Designing a minibinder against an OCH1-like mannosyltransferase

This site poses a problem of mixed chemistry. Leucine, isoleucine and valine side chains lie on strands and loops among arginines and other polar groups, so a binder has to cover oily surface without stranding charges or hydrogen-bonding groups. The target is a Phyllobacteriaceae protein of the mannosyltransferase OCH1 family, and the binder has 77 residues. All structures and outcomes here are computed, and none is measured.

Target sequence: MTKPPLRLFQIMITDGAQPSPATTDSFARNVESFRSTYPDAEYRRYDNEELTAFLAASYPEPVLQAYQALTPYAFKADLARYCLLHSYGGLYSDLSYLHLRPIAIGSRCKMVVFRDISGHPSWATSNALIYAEAGNPVLARAIDRIVTHFNARFYGHSSLEPTGPYLFGRVLAETSDWRSITFGDSPRLNTDRTGRVNIVKMMPSGEIVAIRNKTAEGEFSDLVPSGGNNYNRLWSERRIWGEPDTRGLIERLRSDLKAKRVRKRRSLKQG

Starting binder: MKDLNDFIEFVLSGGKKKDFNYEHLEEIRNPQAVVILAQILQQFGMKKAIKKLIKALKKSPSPKVRKVAKKLEKELK

This is the structural model for those sequences.
Amino acid sequence: MTKPPLRLFQIMITDGAQPSPATTDSFARNVESFRSTYPDAEYRRYDNEELTAFLAASYPEPVLQAYQALTPYAFKADLARYCLLHSYGGLYSDLSYLHLRPIAIGSRCKMVVFRDISGHPSWATSNALIYAEAGNPVLARAIDRIVTHFNARFYGHSSLEPTGPYLFGRVLAETSDWRSITFGDSPRLNTDRTGRVNIVKMMPSGEIVAIRNKTAEGEFSDLVPSGGNNYNRLWSERRIWGEPDTRGLIERLRSDLKAKRVRKRRSLKQG
Amino acid sequence: MKDLNDFIEFVLSGGKKKDFNYEHLEEIRNPQAVVILAQILQQFGMKKAIKKLIKALKKSPSPKVRKVAKKLEKELK
Repeated sequence: MTKPPLRLFQIMITDGAQPSPATTDSFARNVESFRSTYPDAEYRRYDNEELTAFLAASYPEPVLQAYQALTPYAFKADLARYCLLHSYGGLYSDLSYLHLRPIAIGSRCKMVVFRDISGHPSWATSNALIYAEAGNPVLARAIDRIVTHFNARFYGHSSLEPTGPYLFGRVLAETSDWRSITFGDSPRLNTDRTGRVNIVKMMPSGEIVAIRNKTAEGEFSDLVPSGGNNYNRLWSERRIWGEPDTRGLIERLRSDLKAKRVRKRRSLKQG
Repeated sequence: MKDLNDFIEFVLSGGKKKDFNYEHLEEIRNPQAVVILAQILQQFGMKKAIKKLIKALKKSPSPKVRKVAKKLEKELK
């Protein structure tokens, strides 16, 4: 017996720039494939402001501070997907994936993840497509590890260590509840003359459930209008940790005060 | 087919994208890619397309790809 996910999550963090028309078409196609593959699930895509508000309301201050300090948008999205899945449970997918078939989730399965591509450490685990039940302790550990990395201004030996697949794989290796986790694989698909590499997500059965699908030109960077926010460049320049952004806290306090004033005015008018 | 996106559109349309070109598949060098493409077609029940894929891949310059294509052809019977 299998069960459907009840919630679908995606994250899109931008600096406000609009994507190209080709990027917009690929984006819409990927989102539609995700929603149509899981038609009974509730879909939500979060932006930076929504994630900031969610973390401020649902997580301790150090988690919000780590989120705000992370300069690469991809690294912010790594922390945020772990928090969303930890809070709500469901299925997270990167925007770059076209969905073909629903993942088969066993009735006793608490998590579905996919081993990272070949050439990476054997324990590295992709965080591009994750199913988890709410409260999953692997996700809690990943969140705590990122806070530890923030406090240490950690870089590691790879841009994939501070928040991404190497962190995720390490925390998965620490779990004692591995029997409740389904591990798929992420084989490369080298099919065209341009040398372009696509990645598929493959269930243990061999079923191909999703394919990394970029623009018609095949560039993933076109899905995230970033204004030069390239996580590999920022990591190599030792610029992944900024200071926590107090503007978000100040704006939250201003918004709360504004909301209280509106409610007070309505109460006085009704009185 | 010009790239993977054309192949996926062909698959999702149930084979109705008539401008899909199998000849570009002859240049595939990676046997793993052959198996993955065949698996995708099999998942969608596209037996005619699998046969055309195999025919194209038997012309591949890669001996390893030609061997996998012949193996897939035998298993389809």

The binder meets the target mainly through helices 1 and 3. Every mutation is in the binder, and each variant is built on and compared with the reference, the best design so far.

Ile36Phe changes a helix 3 residue that rests against target Pro187, Leu189, Val200 and Ile208. Predicted affinity falls sharply, and the model cannot place the binder with confidence. Phenylalanine is also hydrophobic, so its broad, rigid ring is probably a poor fit here.

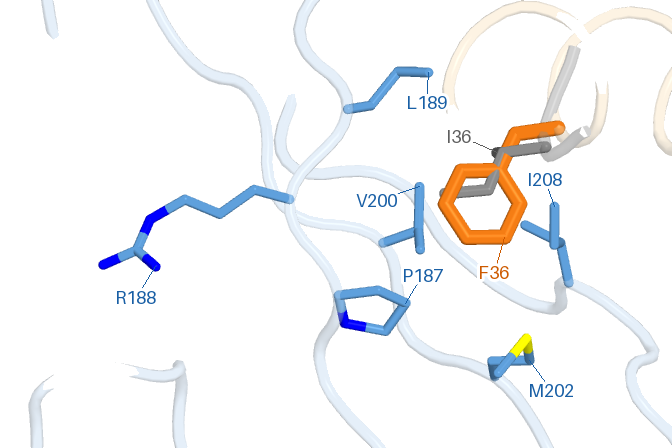
Ile36Phe near target Pro187, Leu189, Val200 and Ile208, with the old side chain gray, the new one orange and target residues blue. In every panel, a dashed line is a polar contact in that particular model; the text counts only contacts that most of the models share.

Ile28Val + Asn30His alters the loop before helix 3, where Ile28 lies against target Thr191 and Asn30 grazes target Arg188 and Asn190. The variant ranks far lower, with no reliable binding mode. Valine may give up contact and histidine may crowd the loop, but their effects cannot be separated.

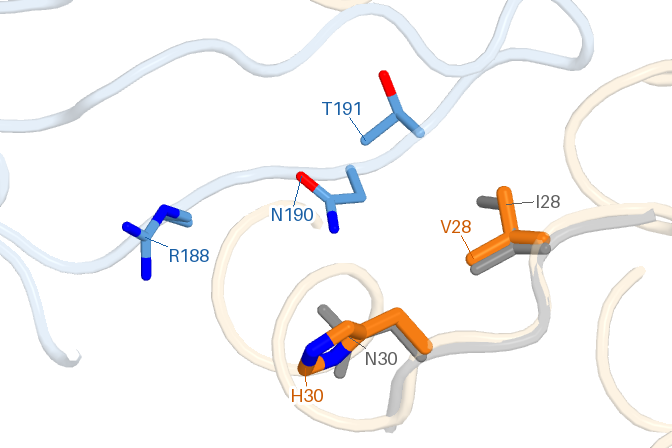
Ile28Val + Asn30His overlaid on the reference pose, beside target Arg188, Asn190 and Thr191.

His24Gln + Leu57Ala changes residues in helices 2 and 4, neither in steady contact with the target. Computed binding goes up, and this pair joins the reference. The new residues also stay off the interface, while binder Phe44 gains contact with target Arg101 and binder Ile28 loosens from target Thr191. These shifts do not clearly explain the gain, which may come indirectly through the binder's fold.

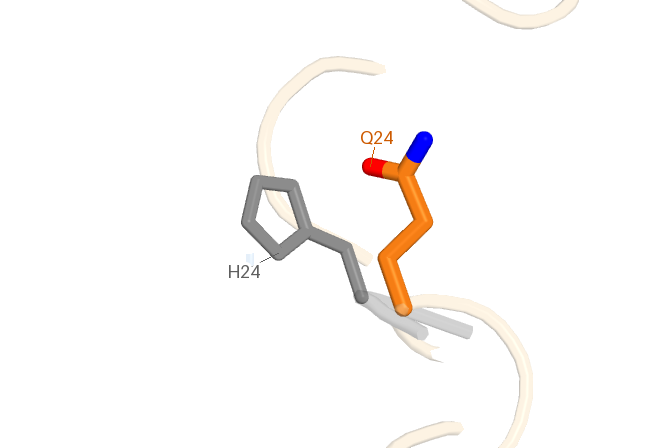
His24Gln, with no target residue near enough to draw.

Arg29Lys swaps one positive side chain for another at a loop position without a lasting target contact. The ranking is essentially unchanged, so the reference stays. Lysine sits near the like charge of target Arg193, apparently at little cost relative to arginine.

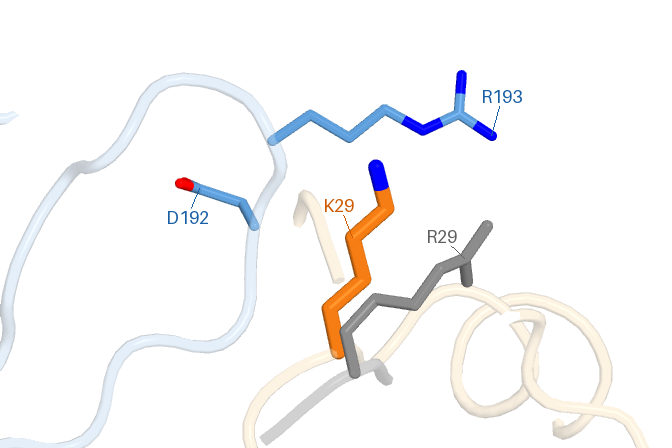
Arg29Lys beside target Asp192 and Arg193.

Lys2Arg replaces a residue near the N-terminus that has no regular partner on the target. Predicted affinity holds level, and the mutation is not kept. Arginine only brushes target Asp192, and binder Phe44 loses target Arg101, which suggests that this contact alone matters little.

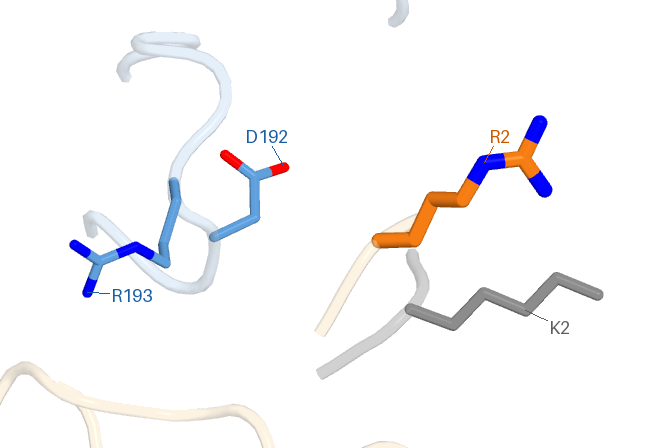
Lys2Arg beside target Asp192 and Arg193.

Asn30Leu changes the loop residue that lightly touches target Arg188 and Asn190. Computed binding goes down steeply, and no dependable pose emerges. Leucine is only modestly larger than asparagine, so the likelier problem is lost polarity, whether for the polar target surface or for the loop's own shape.

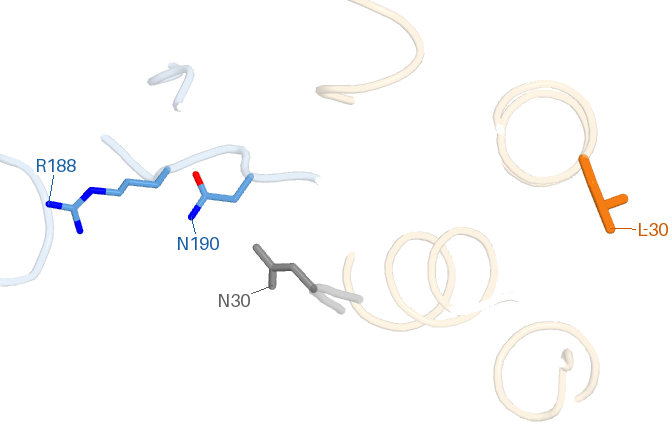
Asn30Leu overlaid on the reference pose, beside target Arg188 and Asn190.

Glu27Ile + Gln43Arg involves helices 2 and 3. Glu27 pairs with target Arg193 in the starting design but has no steady contact in the reference. Gln43 lies against target Glu207 and Ile208, hydrogen bonds to the Ile208 backbone, and uses its own backbone to bond with target Arg101. The variant ranks far lower and its placement is uncertain. Disrupting this network is the likelier cause, though neither mutation is isolated.

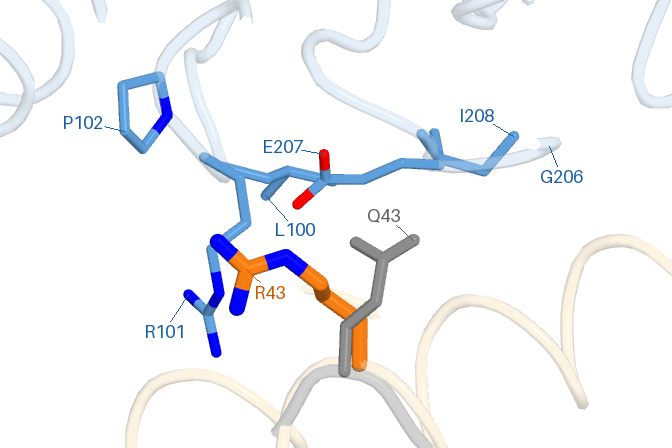
Gln43Arg overlaid on the reference pose, near target Arg101, Glu207 and Ile208.

Glu9Trp + Ile36Leu replaces a helix 1 residue that forms a salt bridge with target Arg29, along with the isoleucine on the target's hydrophobic patch. Predicted affinity falls a long way, leaving no trustworthy complex. Tryptophan cannot make the salt bridge, and leucine branches differently from isoleucine. Either could be responsible.

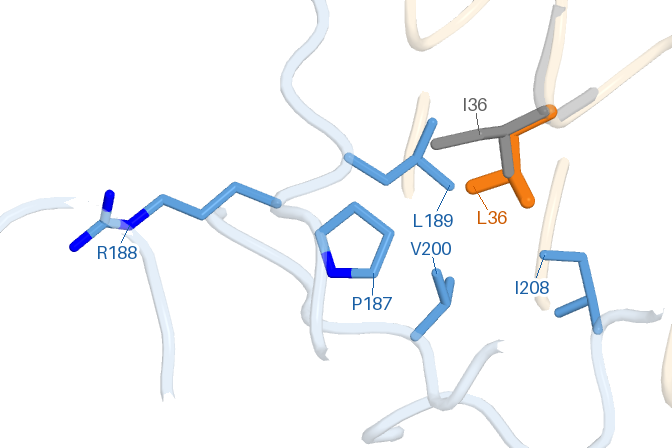
Ile36Leu overlaid on the reference pose, near target Pro187, Leu189, Val200 and Ile208.

In Ile28Lys + Ile40Tyr, the first isoleucine now only skims target Thr191, while the second, in helix 3, nestles against target Leu100 and Ile208. Computed binding goes down heavily, and the model settles on no pose. A bulky tyrosine may not fit between these aliphatic side chains, although the added charge could also contribute.

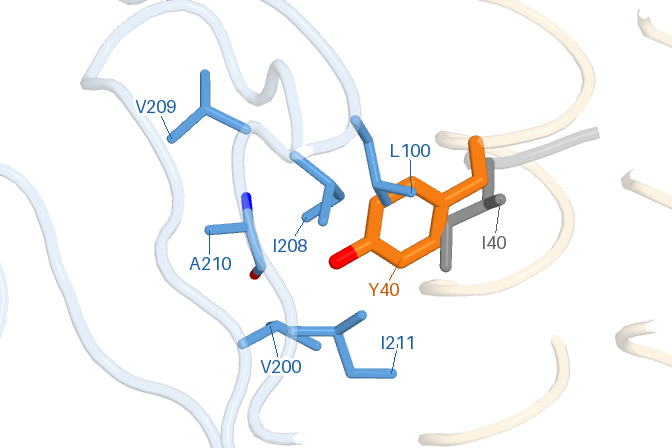
Ile40Tyr overlaid on the reference pose, near target Leu100, Val200, Ile208 and Ile211.

Asn30Ser + Phe44Leu shortens the loop residue beside target Arg188 and Asn190 and removes the helix 3 ring that covers target Leu100 and Arg101. This variant ranks lower. Neither new residue holds a target contact, perhaps for lack of reach. Binder Leu12 meets target Arg29 and binder Gln32 bonds to the backbone of target Arg188, but these additions do not compensate.

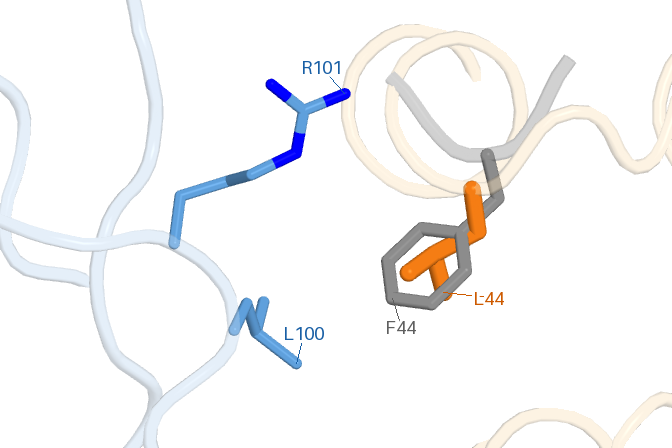
Phe44Leu beside target Leu100 and Arg101.

Met1Asp changes the N-terminal residue, which leans on target Thr191. Predicted affinity falls. Aspartate hydrogen bonds to that threonine and binder Leu4 gains contact with target Ile211, so methionine's packing seems worth more than an exposed hydrogen bond, which must compete with water.

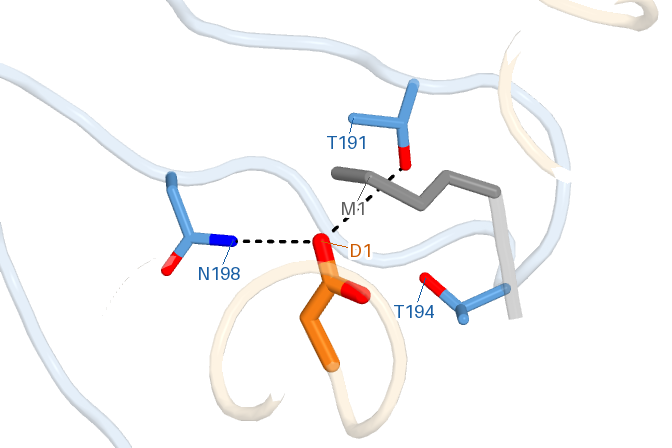
Met1Asp near target Thr191, Thr194 and Asn198, with the old binder overlaid on the new pose.

Asn5Ser + Leu12Ala trims two helix 1 residues, Asn5 at the edge of target Asn213 and Leu12 against target Leu98. Computed binding goes down. Serine grazes target Lys214 and alanine hardly reaches Leu98. Binder Ile8 gains target Asn213, while binder Ile36 and Phe44 lose target Pro187 and Arg101. Reduced hydrophobic cover is a plausible cause, but serine may share the blame.

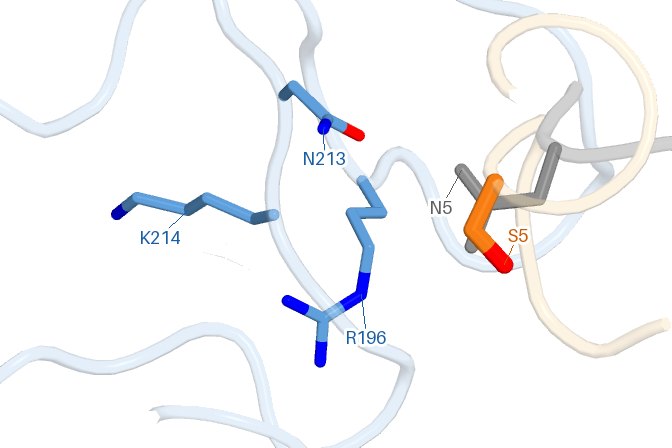
Asn5Ser near target Arg196, Asn213 and Lys214.

Lys2Gln + Gln39Tyr alters a residue with no steady target contact and a helix 3 residue lying against target Ile208. The variant ranks far lower, without a credible docked arrangement. Crowding by tyrosine is the natural suspect, but the lost charge at position 2 is not tested alone.

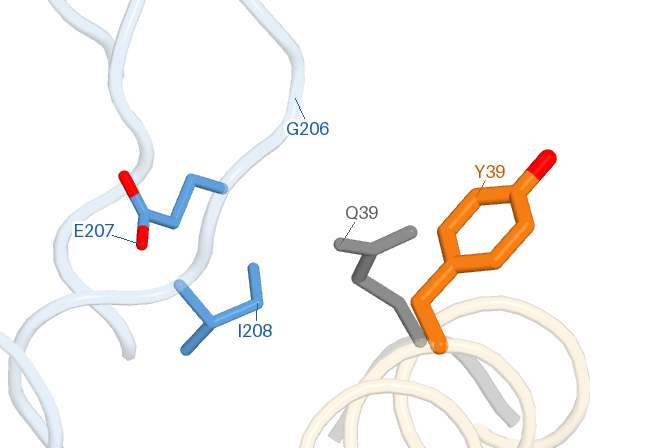
Gln39Tyr overlaid on the reference pose, beside target Gly206, Glu207 and Ile208.

Leu4Phe + Leu12Lys changes two helix 1 leucines, the first against target Leu189 and Asn198 and the second against target Leu98. Predicted affinity falls. Phenylalanine keeps both partners and adds target Ile211, but lysine only brushes target Leu98 and His99, and binder Met1 loses target Thr191. As with alanine at position 12, uncovering Leu98 may be costly, though both results come from paired mutations.

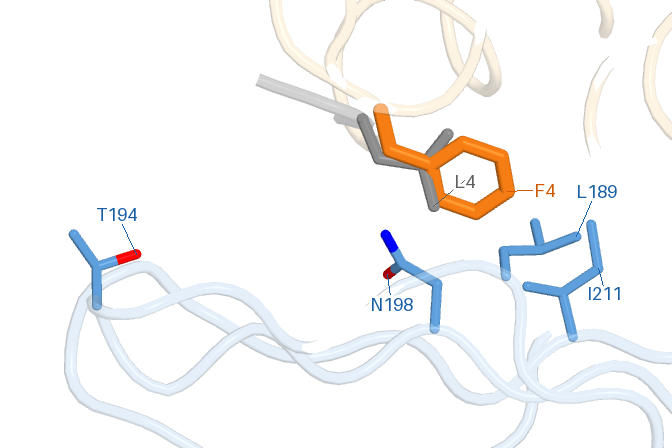
Leu4Phe near target Leu189, Thr194, Asn198 and Ile211.

Gln43Ala removes the amide from the residue that engages target Arg101, Glu207 and Ile208. Computed binding goes down drastically, and the pose becomes unreliable. This single mutation points to the glutamine side chain as an anchor, probably through both its packing and its hydrogen bond to the target backbone.

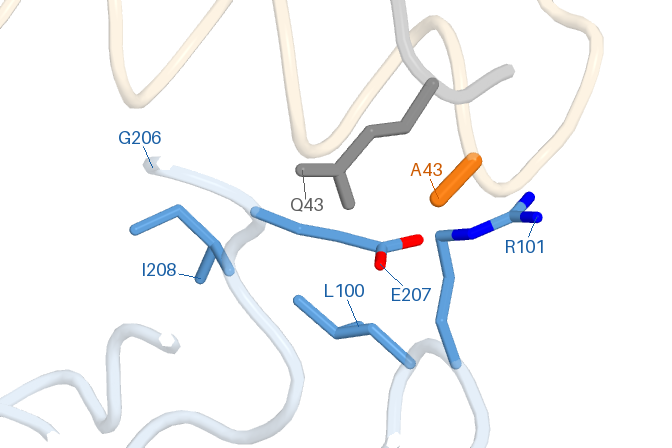
Gln43Ala near target Arg101, Glu207 and Ile208.

Arg29Lys + Gln43Ser combines the loop swap, at a position without steady contact, with another replacement of that glutamine. The variant ranks lower. Lysine makes no lasting contact, serine touches only target Arg101, and binder Gln39 loses target Ile208. Since Arg29Lys alone is neutral, serine is the likely cause, being too short to reach the Ile208 backbone. The contacts do not settle why it costs less than alanine.

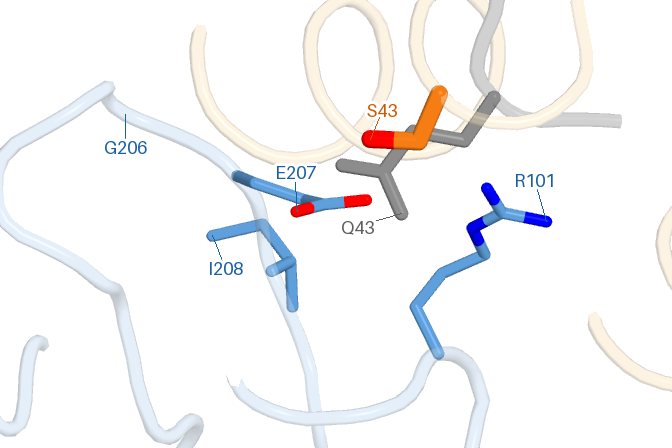
Gln43Ser near target Arg101, Glu207 and Ile208.

Asn30Asp turns the amide that skims target Arg188 and Asn190 into a carboxylate. Predicted affinity rises, and the variant becomes the reference. Aspartate settles against target Asn190, and binder Gln32 hydrogen bonds to the Arg188 backbone, a bond also seen in the lower-ranked Asn30Ser + Phe44Leu. Unlike histidine, leucine or serine, aspartate keeps asparagine's shape, and its charge may suit the nearby arginines, although no salt bridge appears.

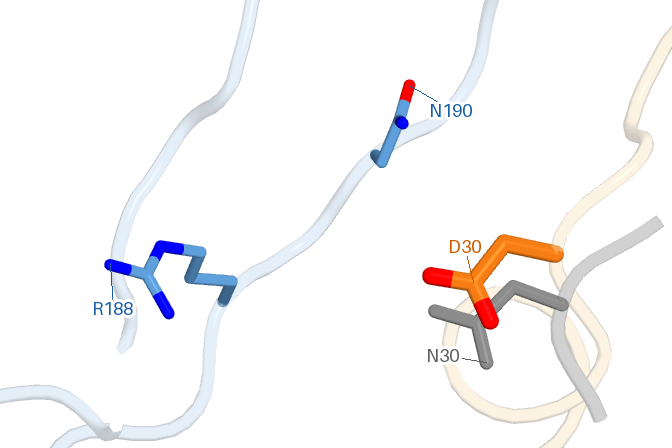
Asn30Asp beside target Arg188 and Asn190.

The best design overall carries His24Gln + Asn30Asp + Leu57Ala. It ranks far higher than the start, and its interface is predicted with confidence.

Final binder: MKDLNDFIEFVLSGGKKKDFNYEQLEEIRDPQAVVILAQILQQFGMKKAIKKLIKAAKKSPSPKVRKVAKKLEKELK

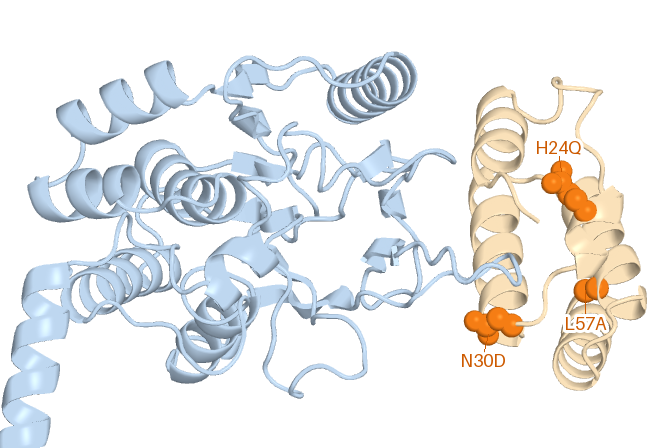
The final complex, with the target pale blue, the binder pale orange and side chains that differ from the start as orange spheres.

For this target, the predictions favor a closely fitted hydrophobic core. Binder Ile36, Leu37 and Ile40 cover target Leu100, Leu189, Val200 and Ile208, with Phe44 also on Leu100, while binder Leu4 and Ile8 cover target Leu189, Leu98 and Ile211. Around this core, they favor glutamine at binder position 43 to reach the target backbone, aspartate at 30 beside target Asn190, and methionine over aspartate at 1. Binder Glu9 keeps its salt bridge with target Arg29, though its worth is never isolated.

The clearest things to avoid are phenylalanine at binder position 36, leucine at 30 and a short side chain at 43. Paired mutations also caution, less firmly, against tyrosine at 39 or 40 and against giving up Leu12 or Phe44.